An antibody against Shewanella dihydroorotate dehydrogenase

An arginine stands on a strand of our target, where an antibody can meet its charge, its long side chain and its backbone all at once. The target is dihydroorotate dehydrogenase from Shewanella, or possibly one domain of it. Nothing here is measured: every structure and every effect on binding is a prediction.

The target reads: MNTYGADWPEGAVIEMFGKRYKIAENLGRYGAVTSLEPNDDHFSARFFWEYGSDRAVLISTPNMPDGK

The starting antibody Fv reads: VH: EVQLVESGGGLVQPGGSLRLSCAASGFTSDDDFIHWVRQAPGKGLEWVASILLETGKTSYADSVKGRFTISADTSKNTAYLQMNSLRAEDTAVYYCARERPYRSGYIVILSGFDYWGQGTLVTVSS VL: DIQMTQSPSSLSASVGDRVTITCRASQSVYDDLAWYQQKPGKAPKLLIYSVSTLQSGVPSRFSGSRSGTDFTLTISSLQPEDFATYYCQQSGYSILRSTFGQGTKVEIK

In silico complex, binder last:
Amino acid sequence: MNTYGADWPEGAVIEMFGKRYKIAENLGRYGAVTSLEPNDDHFSARFFWEYGSDRAVLISTPNMPDGK
Amino acid sequence: EVQLVESGGGLVQPGGSLRLSCAASGFTSDDDFIHWVRQAPGKGLEWVASILLETGKTSYADSVKGRFTISADTSKNTAYLQMNSLRAEDTAVYYCARERPYRSGYIVILSGFDYWGQGTLVTVSS
Amino acid sequence: DIQMTQSPSSLSASVGDRVTITCRASQSVYDDLAWYQQKPGKAPKLLIYSVSTLQSGVPSRFSGSRSGTDFTLTISSLQPEDFATYYCQQSGYSILRSTFGQGTKVEIK
């Protein structure tokens, strides 16, 4: 129910391991992302929003600036 | 040892409805996707719909969106495809298939559709 | 939208031949590409996932590779039981975009 990151919308920007990604599809505990890094134009993957003690950080949503 | 069995196919008139079932045995993981894939006579494979059992999250091909609904009852190990407003072009053998994602570190890897049912024929004809 | 275009649509080959089937993606390259074999009257069978990972129980004469937006299935030495139709499938970073190629029918001379 209160699963970390499960309610993040498509198009949201997250940061994980110092890199930024855009959410293409959120499946709950994980989702499909595309890289926003300059040298990573074709990278896509599926990330768990949490891994060990690390977790993705929500940066922005499509209709709301940083801080939401 | 995972087995999927489709049922519920048959002859139906255009505009009609039909509910397909996909009964599963030999697996119980909430991590699985169940997919519906159809194949019109003499044609190729067309993905129709998917559901993630853990969350009930669904997705649909544009050709069926708004007319078809995928669902699952995990207590019965069964997925369903409710097909409404059927058209002649929906005539096909309908397969259900399983996909089990797995974890590599924080990465999720999709492993393809590794188990398929034998299919159930849906014929939409006047 | 991503489309997968398979080529050739059909081919004829002899037992022992090396056979190559190609799927071309209409845009950006993805690593979640699978290959399936389907024999008449049967459900498809998964051969390869993640471009090049061989599914358990699949003979080692099957292999997969990619170059840019072109994905290739190779049968190194065609056997009589390899007479079938082959499909690629791409699911990329979104399940909403799962797409099969049109199929390639392999016929034995």
């Amino acid at each position: 129910m209160n699963t970390y990151g499960a309610d993040w919308p498509e198009g949201a920007v997250i940061e994980m391991f110092g890199k930024r990604y855009k959410i293409a599809e959120n499946l709950g505990r994980y989702g499909a992302v595309t890289s926003l890094e300059p040298n990573d134009d074709h990278f896509s993957a599926r990330f768990f929003w949490e891994y060990g003690s690390d977790r993705a950080v929500l940066i922005s949503t499509p209709n709301m600036p940083d801080g939401k | 040892e995972v087995q999927l069995v489709e049922s519920g196919g048959g002859l139906v008139q255009p505009g009609g409805s039909l509910r397909l079932s996909c009964a599963a045995s030999g697996f119980t993981s909430d991590d699985d996707f169940i997919h519906w894939v159809r194949q019109a006579p003499g044609k190729g494979l067309e993905w129709v719909a998917s559901i993630l059992l853990e969350t009930g999250k669904t997705s649909y091909a544009d050709s069926v969106k708004g007319r078809f609904t995928i669902s699952a009852d995990t207590s019965k190990n069964t997925a369903y495809l409710q097909m409404n407003s059927l058209r002649a072009e929906d005539t096909a053998v309908y397969y259900c298939a399983r996909e089990r994602p797995y974890r590599s570190g924080y990465i999720v890897i999709l492993s393809g559709f590794d188990y398929w049912g034998q299919g159930t024929l849906v014929t939409v004809s006047s | 939208d991503i489309q997968m275009t398979q080529s050739p649509s059909s081919l004829s080959a002899s037992v022992g031949d090396r056979v190559t089937i190609t799927c071309r993606a209409s845009q950006s390259v993805y690593d979640d590409l699978a290959w399936y074999q389907q024999k008449p009257g049967k459900a498809p069978k998964l051969l390869i996932y993640s471009v090049s990972t061989l599914q358990s129980g699949v003979p080692s004469r099957f292999s997969g590779s990619r170059s840019g937006t072109d994905f290739t299935l190779t049968i190194s030495s065609l056997q009589p039981e390899d007479f079938a139709t082959y499909y690629c499938q791409q699911s990329g970073y979104s399940i909403l975009r799962s797409t099969f190629g049109q199929g390639t029918k392999v016929e034995i001379k």

Numbering runs sequentially along each chain. Antibody residues are called heavy or light, and all others belong to the target. Our arginine is Arg46, which forms a salt bridge with light Asp32 while the heavy CDR3 loop runs along its strand. Each round begins from the best design so far.

Start with heavy Tyr106, which lies against Met16, Phe17, Phe47 and Tyr51 and shares a backbone hydrogen bond with Phe48. Would proline in its place tighten or loosen the grip? Tighten it, by prediction, and we keep the mutation. Proline holds only Phe17, Tyr51 and the backbone bond. Thinner contact hardly explains a gain; perhaps proline steadies the loop, or tyrosine fits awkwardly.

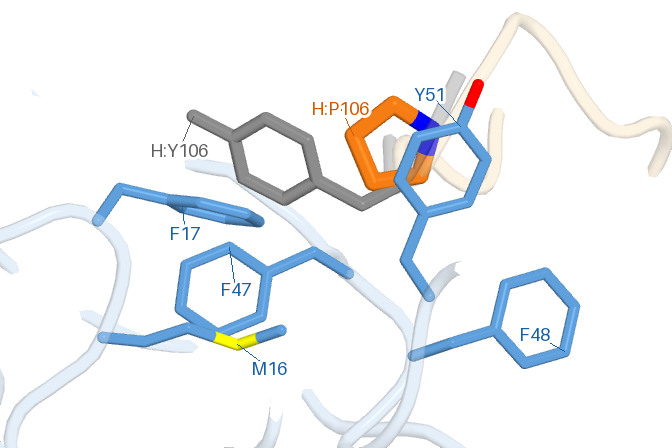
Proline (orange) in place of heavy Tyr106 (gray), with target Phe17, Phe48 and Tyr51 among the residues in blue. The close-ups each come from a single predicted structure, whose polar contacts are dashed; the text follows the consensus of the predictions, so the two can differ.

Light Tyr93, in CDR3, rests on Ala24 and Thr34. Would aspartate there compromise the hold? Unlikely; the predicted hold stays about the same, and we retain tyrosine. Aspartate finds no steady partner, but its neighbors gain hydrogen bonds to Glu25, which may compensate.

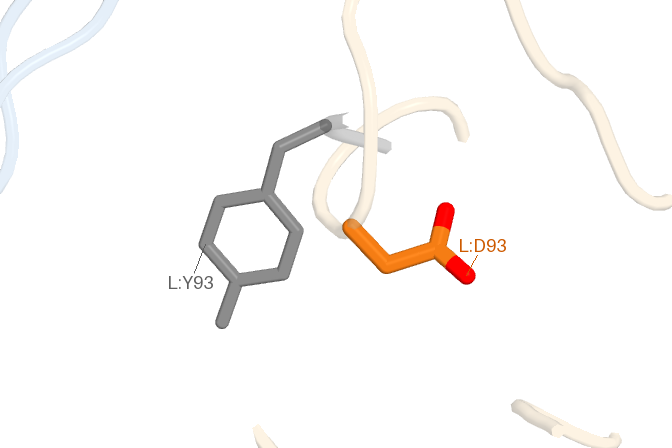
Aspartate in place of light Tyr93, with the old binder laid onto the new pose.

Heavy Pro101 grazes target Tyr30, and heavy Pro106 touches Phe17 and Tyr51. Is binding lost with valine in place of Pro101 and phenylalanine in place of Pro106? No, predicted binding is gained, and both carry forward. Valine settles on target Tyr30, while phenylalanine spreads across Met16, Phe17, Trp49, Glu50, Tyr51 and Asp54. Heavy Arg103 also picks up a hydrogen bond to the Glu50 backbone. Greasy side chains plausibly suit this aromatic surface, though we cannot divide the credit.

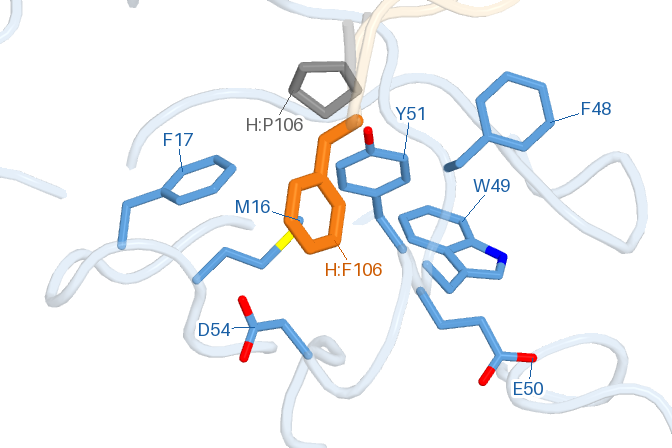
Phenylalanine in place of heavy Pro106, beside target Met16, Phe17, Trp49 and Tyr51.

Now to the CDR1 loops, where heavy Asp31 pairs with Arg29 and light Tyr30 covers Ser44, Ala45 and Arg46. Would asparagine in place of Asp31 and arginine in place of this tyrosine tighten or loosen the grip? Neither, the prediction suggests, so we adopt neither. The salt bridge goes, but arginine reaches Phe43 and bonds to the Ser44 backbone, possibly an even trade.

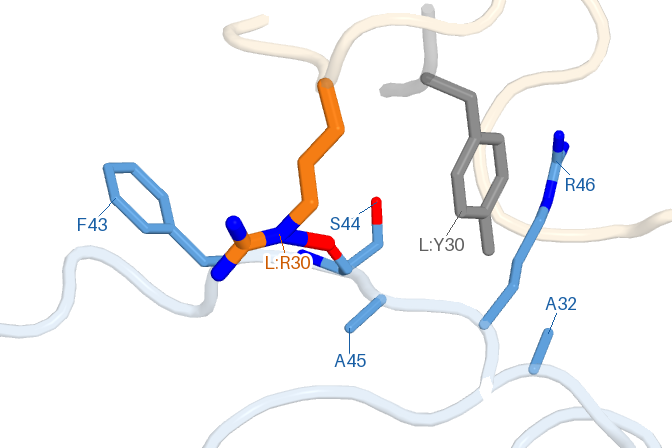
Arginine in place of light Tyr30, along target Phe43 to Arg46.

Heavy Leu52 brushes Leu27 and target Tyr30, heavy Arg103 holds Phe48 and the Glu50 backbone, and light Ser91 hydrogen-bonds to Arg46. Would phenylalanine, threonine and arginine in their respective places compromise the hold? Yes, likely severely, and we discard them. Phenylalanine packs more closely, but the bonds to Glu50 and Arg46 vanish. A positive charge near Arg46 may add to the cost.

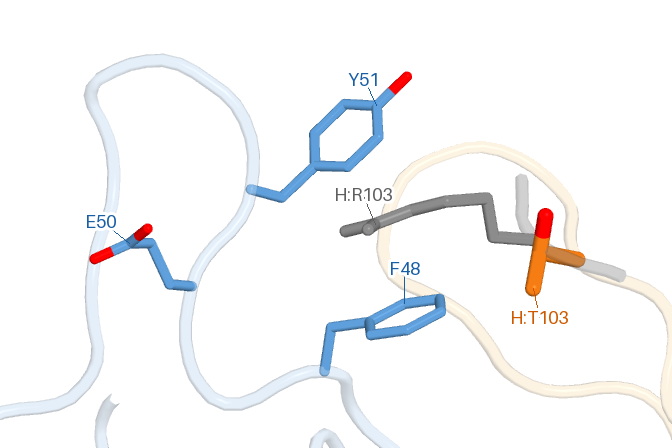
Threonine in place of heavy Arg103, near target Phe48, Glu50 and Tyr51.

Is binding lost with tryptophan in place of heavy Tyr102, which skims Phe48, leucine in place of heavy Phe106 on its aromatic patch, and glycine in place of light Ser94, which bonds to Glu25? Yes, predicted binding declines, so we move on without them. Tryptophan still only skims, leucine misses Trp49, and glycine trades Glu25 for a backbone bond to Arg46. Losing the flat ring or the serine hydroxyl could be responsible.

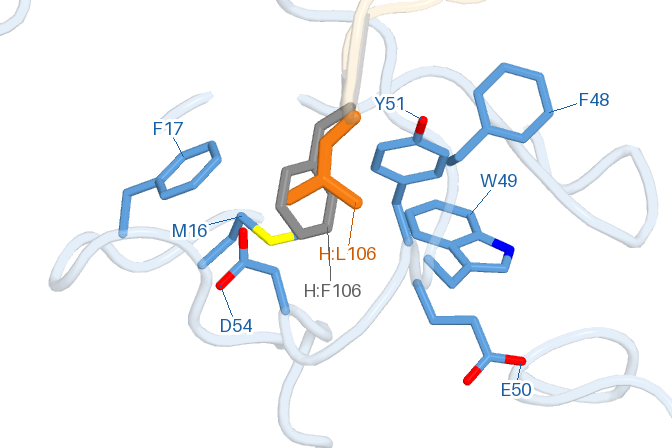
Leucine in place of heavy Phe106, among target Met16, Phe17, Trp49 and Tyr51.

Heavy Tyr102 still skims Phe48, light Val29 grazes Ser44, and light Ile95 touches Leu27, target Tyr30 and Arg46 while its backbone bonds to Glu25. Would methionine in place of both Tyr102 and Ile95, with lysine in place of Val29, tighten or loosen the grip? Tighten it, in the model, and this becomes the best design so far. Light Met95 adds Gly31, light Lys29 leans on Ser44, and heavy Val101 reaches Phe48, though heavy Met102 stays peripheral. Longer, flexible side chains may fit more snugly, but none is tested alone.

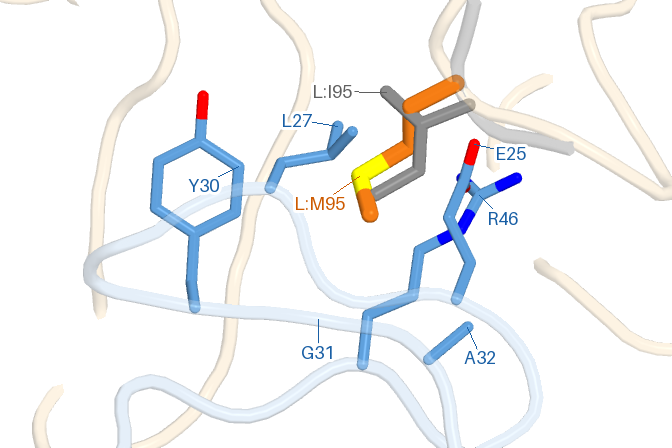
Methionine in place of light Ile95, near target Glu25, Leu27, Tyr30, Gly31 and Arg46.

Heavy Arg103 bonds to Glu50 but lies near the like charge of Arg29. Heavy Val108 nestles among target Tyr30, Arg46, Phe47 and Phe48. Would serine in place of Arg103 and phenylalanine in place of Val108 compromise the hold? Yes, the predicted loss is large, and both are dropped. Serine cannot reach Glu50, and phenylalanine loses Phe47. Light Gly92 also releases Arg46, which suggests the ring crowds this spot.

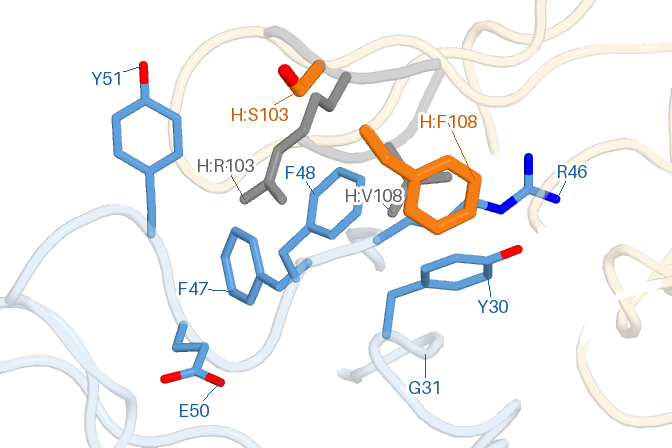
Phenylalanine in place of heavy Val108 and serine in place of heavy Arg103, by target Tyr30 and Arg46 to Phe48.

Is binding lost with proline in place of that same heavy Arg103 and serine in place of light Tyr30, the cover over Ser44 to Arg46? Yes, it is expected to decline, so the earlier design stands. Proline keeps Phe48 without the Glu50 bond, and serine scarcely meets the strand. Both may be too short.

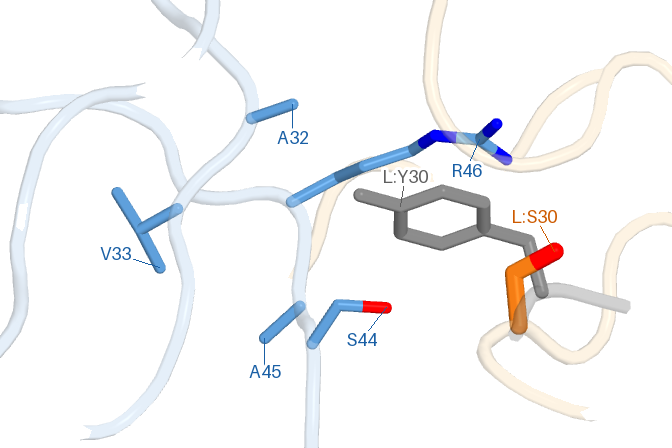
Serine in place of light Tyr30, facing target Ser44, Ala45 and Arg46.

Would methionine in place of heavy Arg103, the partner of Glu50, and histidine in place of heavy Gly105, which hardly touches Tyr51, tighten or loosen the grip? Loosen it, we predict, and neither stays. Both pack against Tyr51, but methionine cannot donate the hydrogen bond, and heavy Phe106 slips off Glu50 and Asp54. The added packing apparently does not cover those losses.

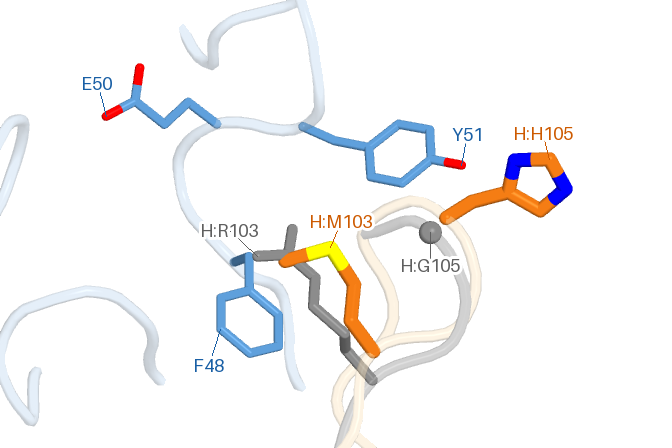
Methionine in place of heavy Arg103 and histidine in place of heavy Gly105, near target Phe48, Glu50 and Tyr51.

Would isoleucine in place of heavy Val101, on target Tyr30 and Phe48, and lysine in place of heavy Arg103 compromise the hold? Yes, likely so, and we set them aside. Isoleucine keeps valine's partners, while lysine touches Phe48 and Tyr51 but misses the Glu50 bond. Positive charge alone seems insufficient; arginine's longer, forked tip may matter.

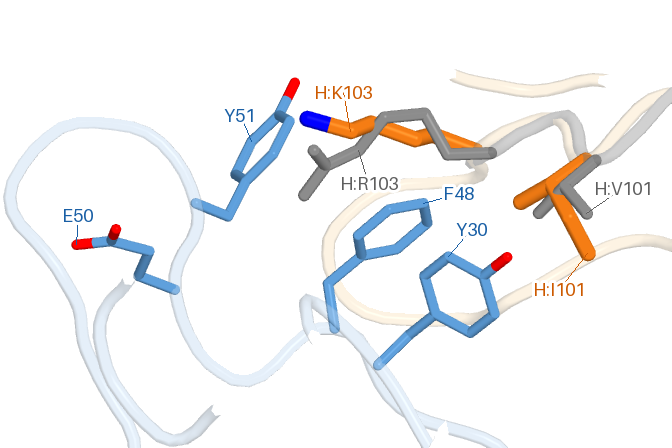
Lysine in place of heavy Arg103 and isoleucine in place of heavy Val101, near target Tyr30, Phe48 and Glu50.

Heavy Phe106 spans its patch, light Lys29 touches Ser44, and light Tyr30 covers Ser44 to Arg46. Is binding lost with proline, valine and phenylalanine in their respective places? Yes, modelled binding falls, and we keep none. The light positions retain their partners, whereas proline gives up Met16, Glu50 and Asp54, making it the likelier cause.

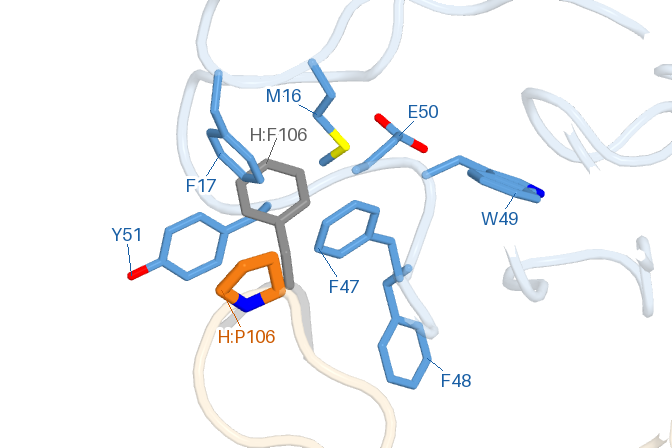
Proline in place of heavy Phe106, near target Met16, Phe17 and Tyr51.

Return to heavy Arg103 on Phe48 and Glu50, and heavy Gly105 beside Tyr51. Would histidine and arginine, respectively, tighten or loosen the grip? Loosen it, by prediction, so both are left behind. The new arginine forms a salt bridge with Asp54, yet histidine lacks the Glu50 bond and heavy Phe106 loses Glu50 and Tyr51. A new bridge may not repay what it disturbs.

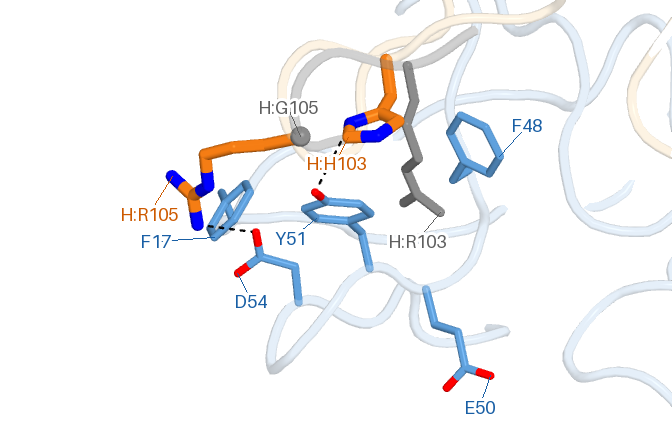
Histidine in place of heavy Arg103 and arginine in place of heavy Gly105, near target Glu50, Tyr51 and Asp54.

Heavy Val101, Arg103 and Phe106 all meet Phe48. Would tyrosine in place of both Val101 and Phe106, with proline in place of Arg103, compromise the hold? Yes, the computed hold weakens greatly, and we reject the set. Heavy Tyr101 gains a hydrogen bond to Arg29, but proline forfeits the Glu50 bond, and heavy Tyr106 exchanges Glu50 and Asp54 for Phe47. Its hydroxyl may force the ring into a poorer position.

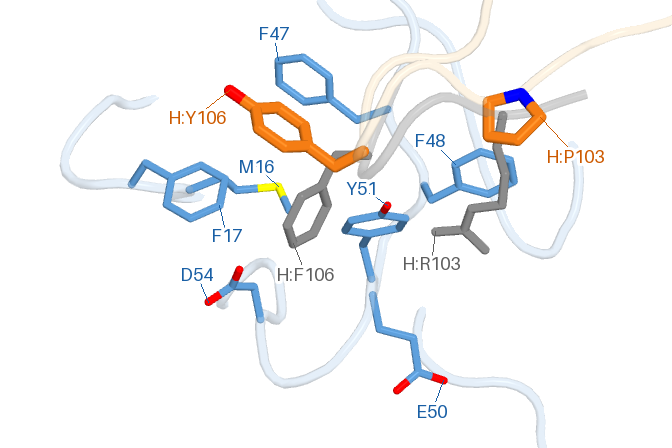
Tyrosine in place of heavy Phe106 and proline in place of heavy Arg103, near target Phe17, Phe47, Phe48 and Glu50.

Is binding lost with serine in place of heavy Thr55, a CDR2 residue just brushing Leu27? No, it is predicted to be preserved, and threonine stays. Serine makes no lasting contact, so that light touch probably contributes little.

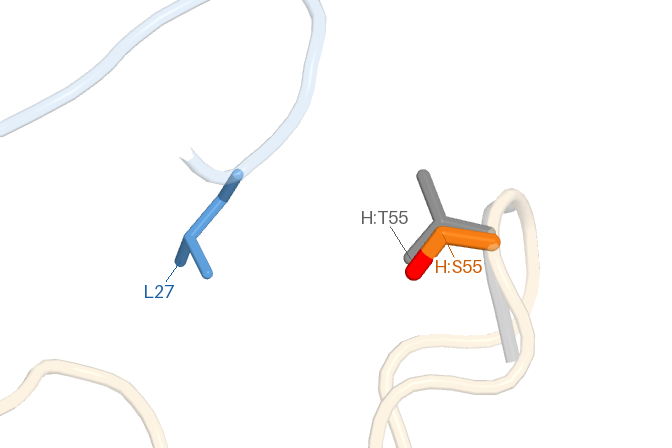
Serine in place of heavy Thr55, near target Leu27.

Heavy Val108, light Tyr30 and light Asp32 all meet Arg46. Would isoleucine, glutamate and glutamine in their respective places tighten or loosen the grip? Loosen it sharply, in the model, and none survives. Glutamate takes over the salt bridge but abandons Ser44 and Ala45, while glutamine merely packs on Arg46. Isoleucine keeps valine's partners, yet heavy Arg103 and Phe106 both lose Glu50, suggesting a shifted loop.

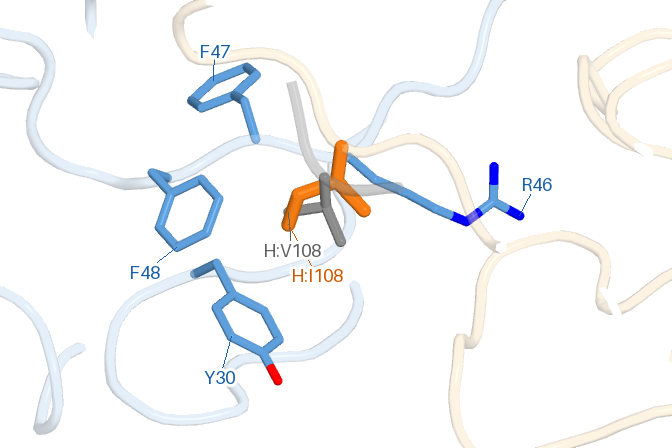
Isoleucine in place of heavy Val108, among target Tyr30, Arg46, Phe47 and Phe48.

Would isoleucine in place of both heavy Phe106 and Val108, whose backbones bond to Phe48 and Arg46, compromise the hold? Yes, the expected loss is again large, and both are declined. The backbone bonds persist, but position 106 leaves Glu50, heavy Arg103 loses its bond there, and heavy Val101 leaves Phe48. Even one extra carbon at 108 may displace the loop, although neither mutation is isolated.

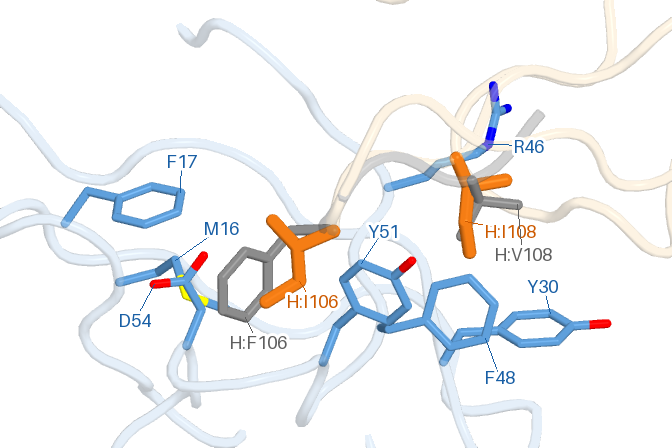
Isoleucine in place of heavy Phe106 and Val108, near target Met16, Phe17, Arg46 and Phe48.

The best design overall comes from the seventh round, carrying heavy Val101, Met102 and Phe106 with light Lys29 and Met95. It is predicted to bind far better than the start, with a confidently modelled interface.

Its sequence reads: VH: EVQLVESGGGLVQPGGSLRLSCAASGFTSDDDFIHWVRQAPGKGLEWVASILLETGKTSYADSVKGRFTISADTSKNTAYLQMNSLRAEDTAVYYCARERVMRSGFIVILSGFDYWGQGTLVTVSS VL: DIQMTQSPSSLSASVGDRVTITCRASQSKYDDLAWYQQKPGKAPKLLIYSVSTLQSGVPSRFSGSRSGTDFTLTISSLQPEDFATYYCQQSGYSMLRSTFGQGTKVEIK

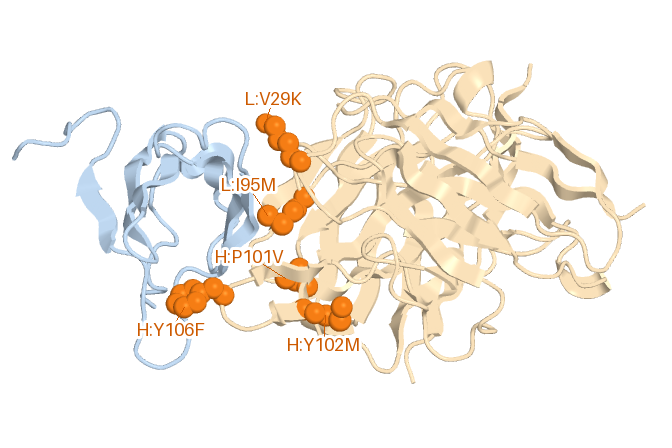
The final complex, with the target pale blue, the antibody pale orange and the mutated side chains as orange spheres.

So what does this target want? The predictions favor a heavy CDR3 that pairs its backbone with Arg46 and Phe48, with compact valines at 101 and 108, phenylalanine at 106 against Met16, Phe17 and Tyr51, and arginine at 103 reaching the Glu50 backbone. They favor aspartate at light 32 for Arg46, a large side chain at light 30 along the strand, and flexible methionine at light 95 over Leu27 and Gly31. Heavy Asp31 and Glu54 supply acids for Arg29, while heavy 55 and light 93 look tolerant.

The predictions discourage replacing heavy Arg103, enlarging heavy Val108 or Gly105, and putting arginine at light 91. Those mutations always arrive with others, so the warnings remain inferences, the best supported being that every round replacing heavy Arg103 loses the Glu50 bond and weakens predicted binding.